# Side-chain recognition between a minibinder and a DUF2577 protein

A methionine near the N terminus of the target, a DUF2577 domain-containing protein, lay where side chains from two helices of an 89-residue minibinder converged. From there the site ran along the target's first helix and across its β-strands. All structures and effects described here were computational predictions, and none was tested experimentally.

Target sequence: MMLEVLKQIATNTQEAGSPVAVMFGTVTKVSPIEVLVDQRLSLSNDGVSDPSLQTLILTEKVRSLAVNDSVVLLRVQGGQQFVVIDKVV

Starting binder sequence: SNEEDYEYAKAFLQFLKGVPRELAIILLAHVVYMESGIDVKIKKEDGKLYIVVTDEDGNVHVIRNKKDLEKFDPELLKDLEEIVDKINQ

Modelled complex:
């Protein structure tokens, strides 16, 4: 299911690449999730009801995170959104 | 849902542009396995990310690079290489 969605989107993608950073953070809060990135940037979706503007982009499977979990994220340089990939064990 | 999968996949692929090819393949494999319900974990050693997959028989597979993924899941590797090629056109 996810693989087929990735294939469809890749076929339609024509955007030029932007600089991307792989970043690491720690979950500081759940419900709602809050992540401290590089021990100085606290990121949350608090106060943002529009999903397309949310700072943290998550799937349902990742939402089982717990406080103090280490996570890896992708950030577009200059952007304000991060894709949460998973906890790092 | 298909709508959540689509939005996550769209963001994920946008953020993967500019990630080194081999790392992009590892991160894509992780997302595919995680969403399929396969036991997969992300680990970090010496600043390098890799994934650990436990198959249906309980066997543990450490996937640090494309060669490791090819041994474990060559058909997925083929699909992921095509995805990476298309997003970097």
């Amino acid at each position: 299911m996810m693989l087929e969605v990735l294939k469809q989107i890749a076929t339609n993608t024509q955007e030029a690449g932007s600089p991307v950073a792989v970043m690491f953070g720690t979950v500081t809060k759940v419900s709602p999730i809050e992540v401290l990135v590089d021990q100085r940037l606290s990121l949350s979706n608090d106060g943002v009801s529009d999903p397309s503007l949310q700072t943290l982009i998550l799937t349902e499977k990742v939402r089982s995170l717990a406080v103090n979990d280490s996570v890896v994220l992708l950030r577009v340089q200059g952007g304000q959104q991060f894709v949460v990939i998973d906890k790092v064990v | 849902s298909n709508e959540e999968d689509y939005e996550y996949a769209k963001a994920f692929l946008q953020f993967l542009k500019g990630v080194p090819r081999e790392l992009a393949i590892i991160l894509l494999a992780h997302v595919v396995y995680m969403e399929s319900g396969i036991d997969v974990k992300i680990k970090k050693e010496d600043g390098k990310l890799y994934i650990v997959v436990t198959d249906e028989d309980g066997n543990v597979h450490v996937i640090r690079n494309k060669k490791d993924l090819e041994k474990f899941d060559p058909e997925l590797l083929k699909d992921l290489e095509e995805i990476v090629d298309k997003i970097n056109q």

Each mutant was made from the running best, initially the starting binder, and compared with it. Substitutions always refer to the binder.

## I42Y

With I42Y, the binder was predicted to bind less tightly, and the substitution was dropped. In binder strand 1, I42 had rested against target I85 and shared a backbone hydrogen bond with target V89. The mutant could not be placed reliably on the target, so the cause was uncertain, but a bulky ring may have disturbed this strand pairing.

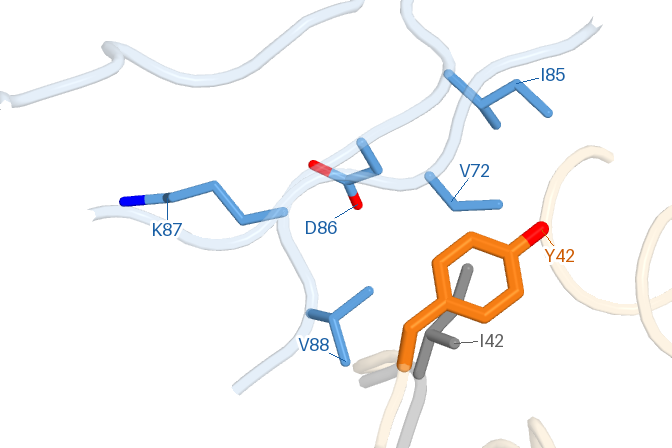
I42Y near target I85, D86 and V88, with the old side chain gray, the new one orange and target residues blue. Throughout, dashed lines are the polar contacts of just the one model drawn; the description keeps to bonds found in a majority of the models.

## A9I/A11G

A9I/A11G, compared with the running best, was predicted to reduce affinity and was set aside. These helix 1 alanines had touched target L6 and I57, respectively. No dependable model of the complex emerged. Isoleucine may have crowded the target helix, or glycine may have loosened the binder's own.

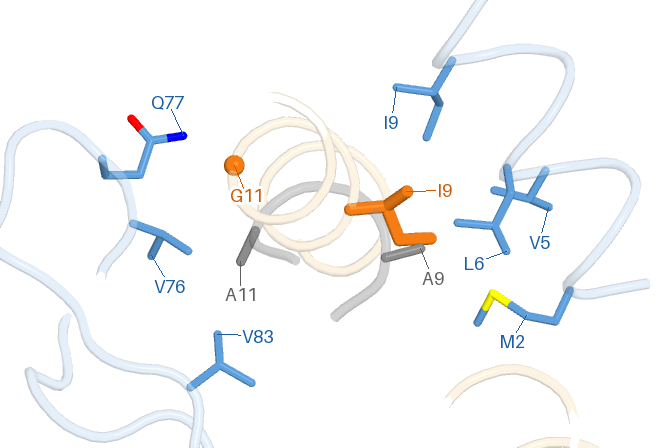
A9I/A11G with target V5, L6, I9 and V83.

## A9V/K10G

When A9V/K10G was applied, predicted binding went down, and the starting binder stayed in place. In helix 1, A9 had met target L6, while K10 only grazed target I9. The mutant's binding geometry was unresolved. Again a β-branched residue at position 9 came with a glycine, and since both favor helices less than the residues they replaced, either could have been responsible.

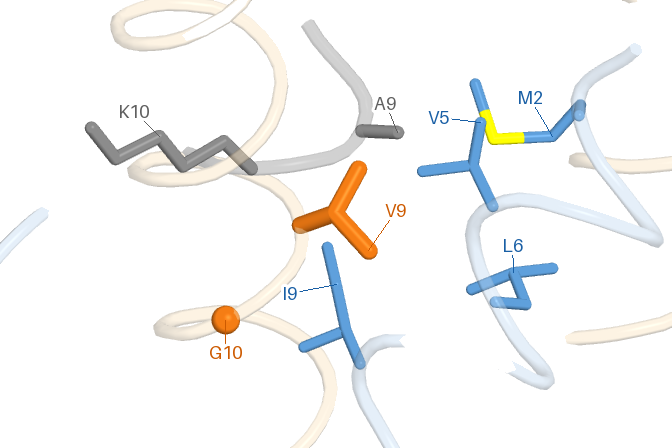
A9V/K10G beside target M2, V5, L6 and I9.

## L13Y/L49H

With L13Y/L49H, the modelled binder appeared to bind less tightly, and the pair was not kept. L13 in helix 1 had lain against target L6, I9 and A10, and L49 in strand 2 against target F24. Both substitutions brought polar groups to nonpolar contacts, but without a reliable structure or separate mutants, neither could be blamed.

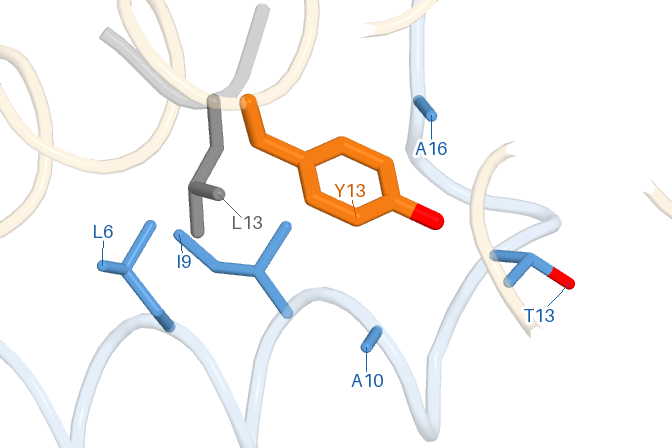
L13Y among target L6, I9, A10, T13 and A16.

## K86N

K86N was predicted to roughly preserve affinity, leaving the running best unchanged. In helix 4, asparagine retained the lysine's contact with target A10 but lost its hydrogen bond to target T11. That bond probably contributed little, as is common where water competes for polar groups.

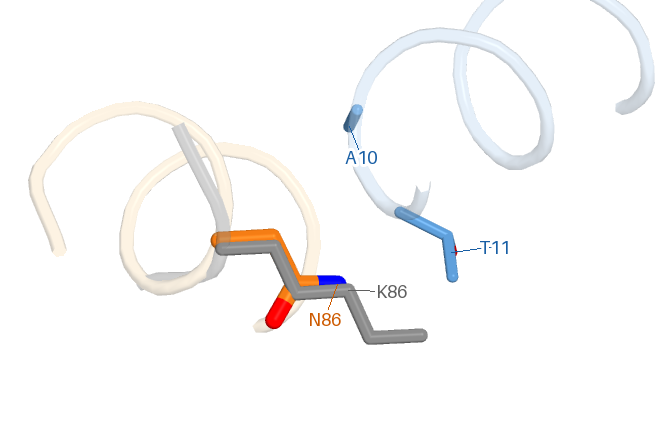
K86N beside target A10 and T11.

## D5E

When D5E was applied, predicted binding went up, and the mutant became the running best. In helix 1, aspartate had simply touched target M2. Glutamate kept that contact and added a hydrogen bond to the M2 backbone, while binder E35 gained contact with target K61. The extra methylene plausibly let the same negative charge reach a backbone donor.

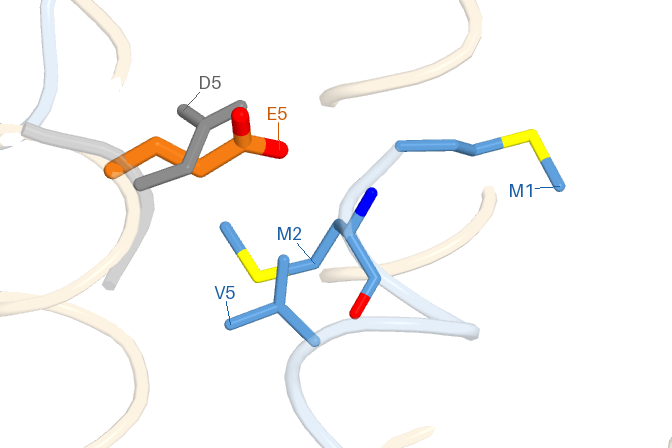
D5E with target M1, M2 and V5.

## F12L/E35D

With F12L/E35D, the binder was predicted to bind more tightly, and both substitutions were carried forward. In helix 1, F12 had pressed against target L74 and I85, whereas leucine only brushed that patch. In helix 2, E35 had contacted target M2, T59 and K61, hydrogen-bonding to T59. Aspartate kept only M2, but bonded to its backbone.

Binder E5 also gained contact with target M1, and binder E4 lost its salt bridge to target R63. A carboxylate suits the exposed amides at the start of a helix, which may explain the gain, although neither substitution was tested alone.

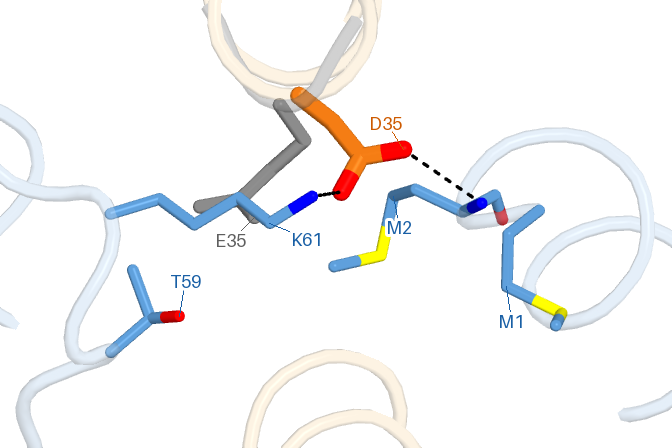
E35D among target M1, M2, T59 and K61.

## A11L/V31I/V40E

A11L/V31I/V40E was predicted to reduce affinity sharply and was discarded. A11 in helix 1 had adjoined target I57, and V31 in helix 2 had met target M2 and I85. V40 in strand 1 had no lasting target partner. The complex could not be modelled with confidence. Larger side chains may have overfilled the interface, or glutamate may have destabilized the binder's strand.

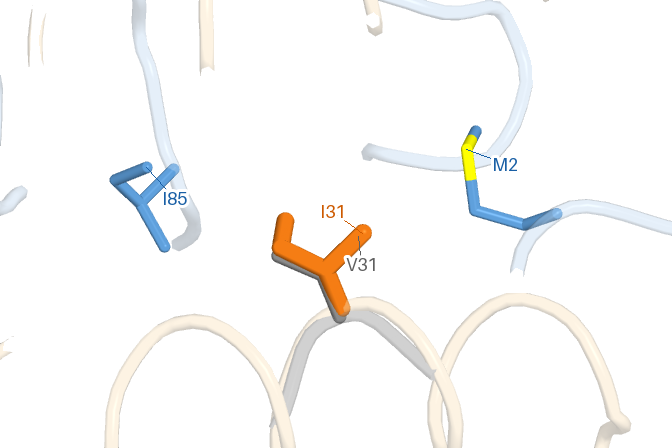
V31I with target M2 and I85.

## D79G

When D79G was applied, predicted binding stayed about flat, and aspartate was retained. D79 in helix 4 had formed a salt bridge with target K7, whereas glycine made no persistent contact. The ion pair apparently added little, perhaps because its attraction barely repaid the cost of shedding water.

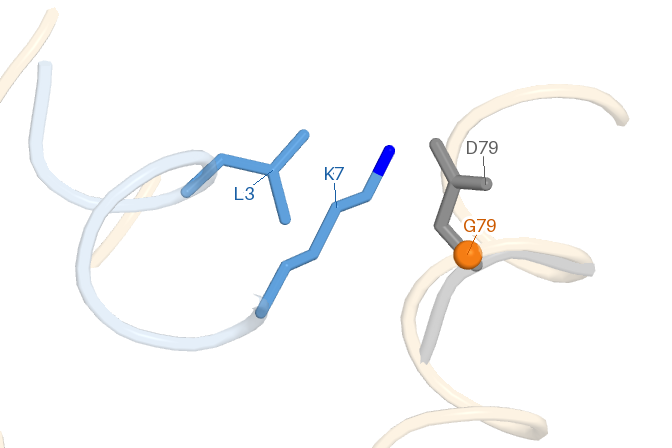
D79G near target L3 and K7.

## Y8I/V32E/I42F

With Y8I/V32E/I42F, the binder was predicted to bind far less tightly, and the running best stood. Y8 in helix 1 had nestled among target I57, L58, T59 and V83, hydrogen-bonding to the V84 backbone. V32 in helix 2 had touched target L3, and I42 in strand 1 had paired with target V89.

No trustworthy bound arrangement was obtained. Loss of the tyrosine, a charge beside a leucine and another ring at position 42 were all plausible liabilities.

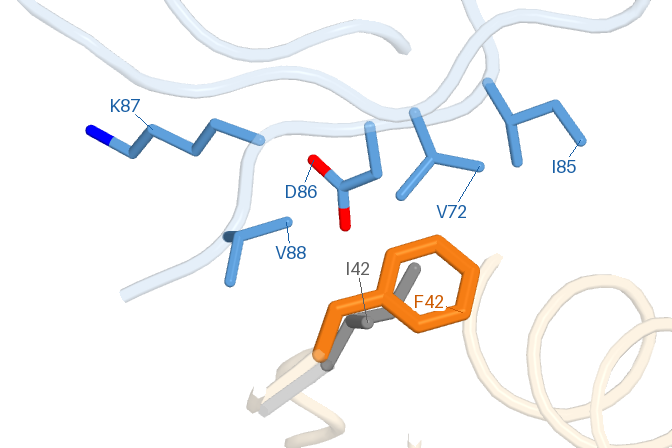
I42F near target V72, I85, D86 and V88.

## F15G

F15G, compared with the running best, was predicted to enhance affinity and was adopted. In helix 1, phenylalanine had covered target L74 to V76 and Q81 to V83, while glycine merely skimmed the first stretch. Binder L12 now settled against target I85, and binder Q14 against target V76. Removing the ring may have let its neighbors seat better, although the contacts alone did not explain why so large a loss was favorable.

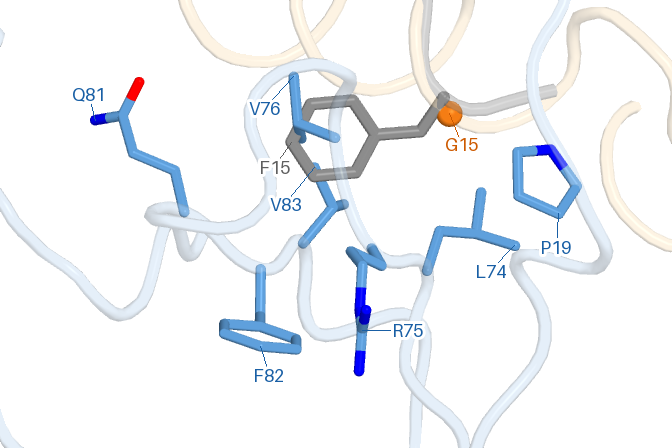
F15G with target L74, R75, V76, Q81, F82 and V83.

## V31M

When V31M was applied, computed binding stayed about level, so valine remained. In helix 2, methionine replaced glancing contacts with target M2 and I85 by a firmer one with M2. Binder K17, H30 and I42 gained contacts with target E15, I85 and D86, respectively. However, binder E5 lost its hold on target M2, including the hydrogen bond, and binder M34 left target D86. The gains and losses may have cancelled.

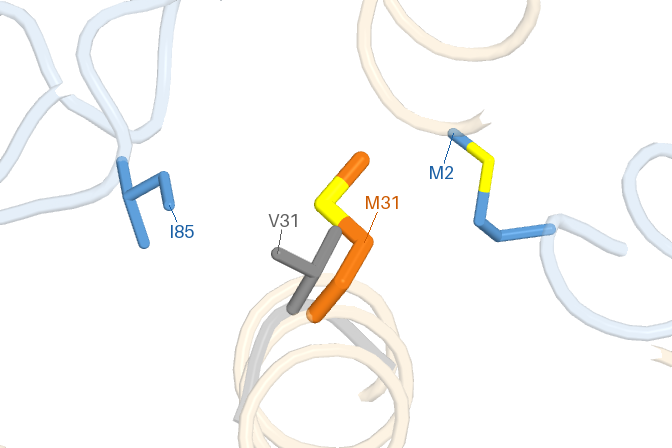
V31M beside target M2 and I85.

## E7I/L13Y/L27F

With E7I/L13Y/L27F, the binder was predicted to bind more tightly, and all three entered the running best. In helix 1, I7 reached target P51 and S52, where glutamate had made no stable contact. Binder Y13 kept target I9 and A10 but exchanged L6 for T13. In helix 2, F27 met target V22, V72 and L74 instead of I85.

Among other shifts, binder L12 moved from target I85 to L6, and binder A11 and I42 picked up target V83 and I85, respectively. Broader nonpolar coverage probably helped, but no single substitution could be credited. The earlier result with L13Y/L49H may therefore have reflected the histidine or the different background.

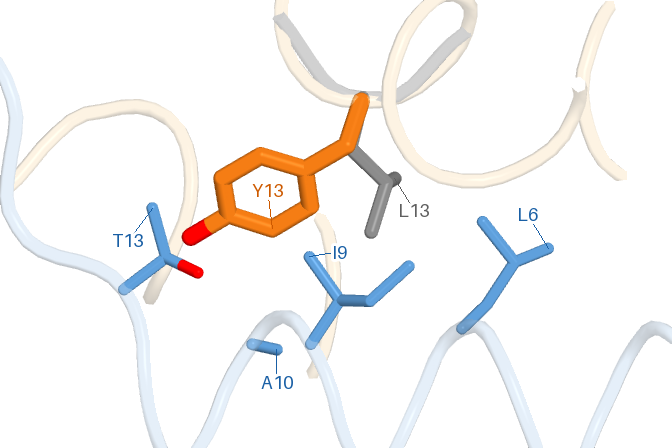
L13Y with target L6, I9, A10 and T13.

## Y8V

Y8V was predicted to reduce affinity and was not retained. In helix 1, valine still touched target M2 and T59, but lost I57, L58, V83 and the hydrogen bond to the V84 backbone. Binder E5 also lost its bond to target M2, although binder A9 and Y13 gained contacts along the target helix. Tyrosine's reach and hydroxyl both seemed useful, consistent with the earlier mutant containing Y8I.

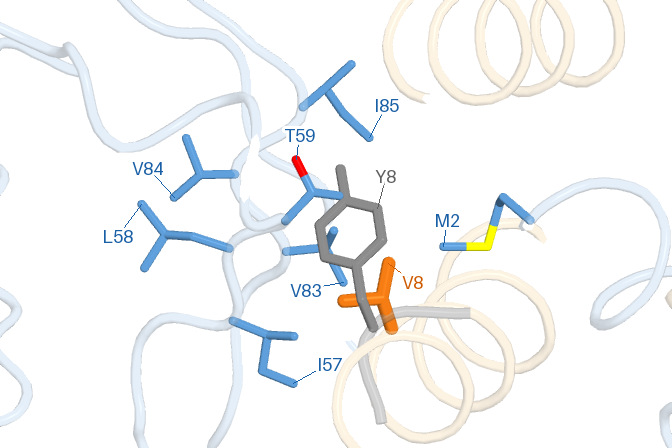
Y8V among target M2, I57, L58, T59, V83 and V84.

## Q14V/L28Y

When Q14V/L28Y was applied, predicted binding went down, and the pair was dropped. In helix 1, valine traded glutamine's hydrogen bond to target E15 for contact with target V76. In helix 2, tyrosine met target L6 as leucine had. Binder A11 and L12 lost target V83 and L6, respectively, while binder I42 gained target D86. Either the missing bond or crowding by the ring could have been costly.

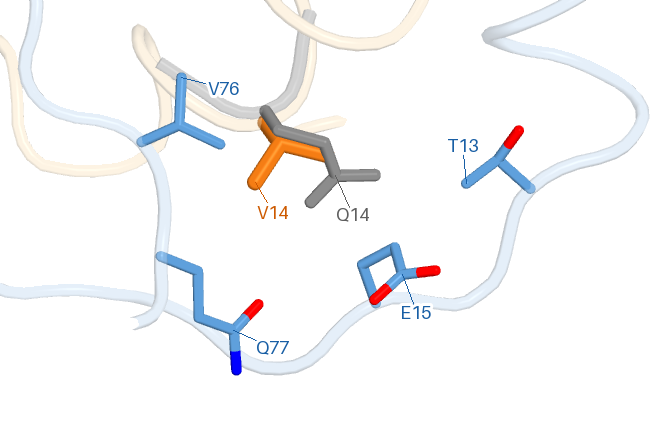
Q14V near target T13, E15, V76 and Q77.

## L12I/L23M/K41F

With L12I/L23M/K41F, the binder was predicted to bind far less tightly, and none of the three was kept. Position 12 in helix 1 shifted from target L6 to V83 and I85. Position 23 in helix 2 lost a faint contact with target V22, and position 41 in strand 1 stayed against target V89.

Binder I42 lost target I85, while binder Q14 reached target V76 and binder D35 formed a salt bridge with target K61. These exchanges did not account for so large a decline.

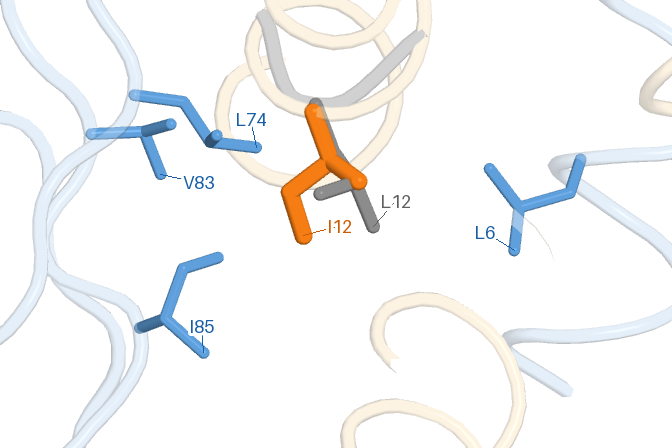
L12I among target L6, L74, V83 and I85.

## D5E/E7I/F12L/L13Y/F15G/L27F/E35D

The best design overall carried these seven substitutions and ranked far above the starting binder in the predictions. Its interface was modelled with confidence.

Final binder sequence: SNEEEYIYAKALYQGLKGVPRELAIIFLAHVVYMDSGIDVKIKKEDGKLYIVVTDEDGNVHVIRNKKDLEKFDPELLKDLEEIVDKINQ

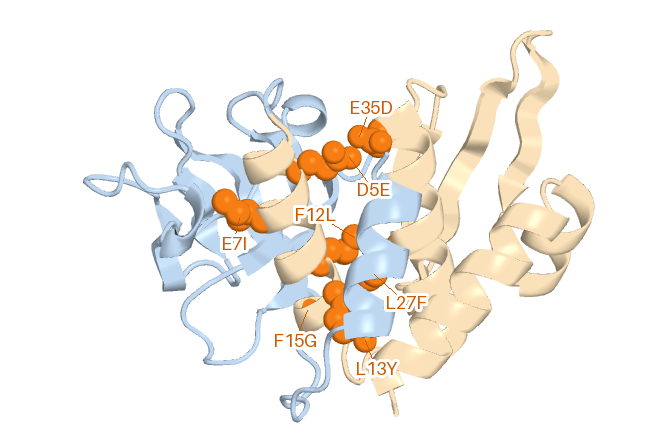
The whole final complex, with the target pale blue, the binder pale orange and side chains that differ from the start as orange spheres.

## What the target asked of a binder

At the target's N terminus, the predictions favored carboxylates able to reach the M2 backbone, supplied by binder E5 and D35. Nearby, they favored tyrosine at binder position 8, spanning target I57 to T59 and bonding to the V84 backbone. Side-chain bonds from binder D79 and K86 appeared individually dispensable.

Elsewhere the preferred surface was largely nonpolar. Binder A9, L12, Y13, L28 and V32 lined the target's first helix, and binder I7 met target P51 and S52. On the target's strands, binder F27 covered a hydrophobic patch and binder I42 paired with target V89. Support for binder I7, L12, Y13, F27 and D35 came only from combinations.

More bulk was no general advantage: the predictions preferred glycine to phenylalanine at binder position 15 and found no benefit in methionine at 31. They argued most directly against valine at 8 and tyrosine at 42. Less certainly, because the substitutions came in groups, they also discouraged β-branched residues at 9 and 12, replacing the alanine at 11, and putting polar or charged side chains at the nonpolar contacts made by positions 32 and 49.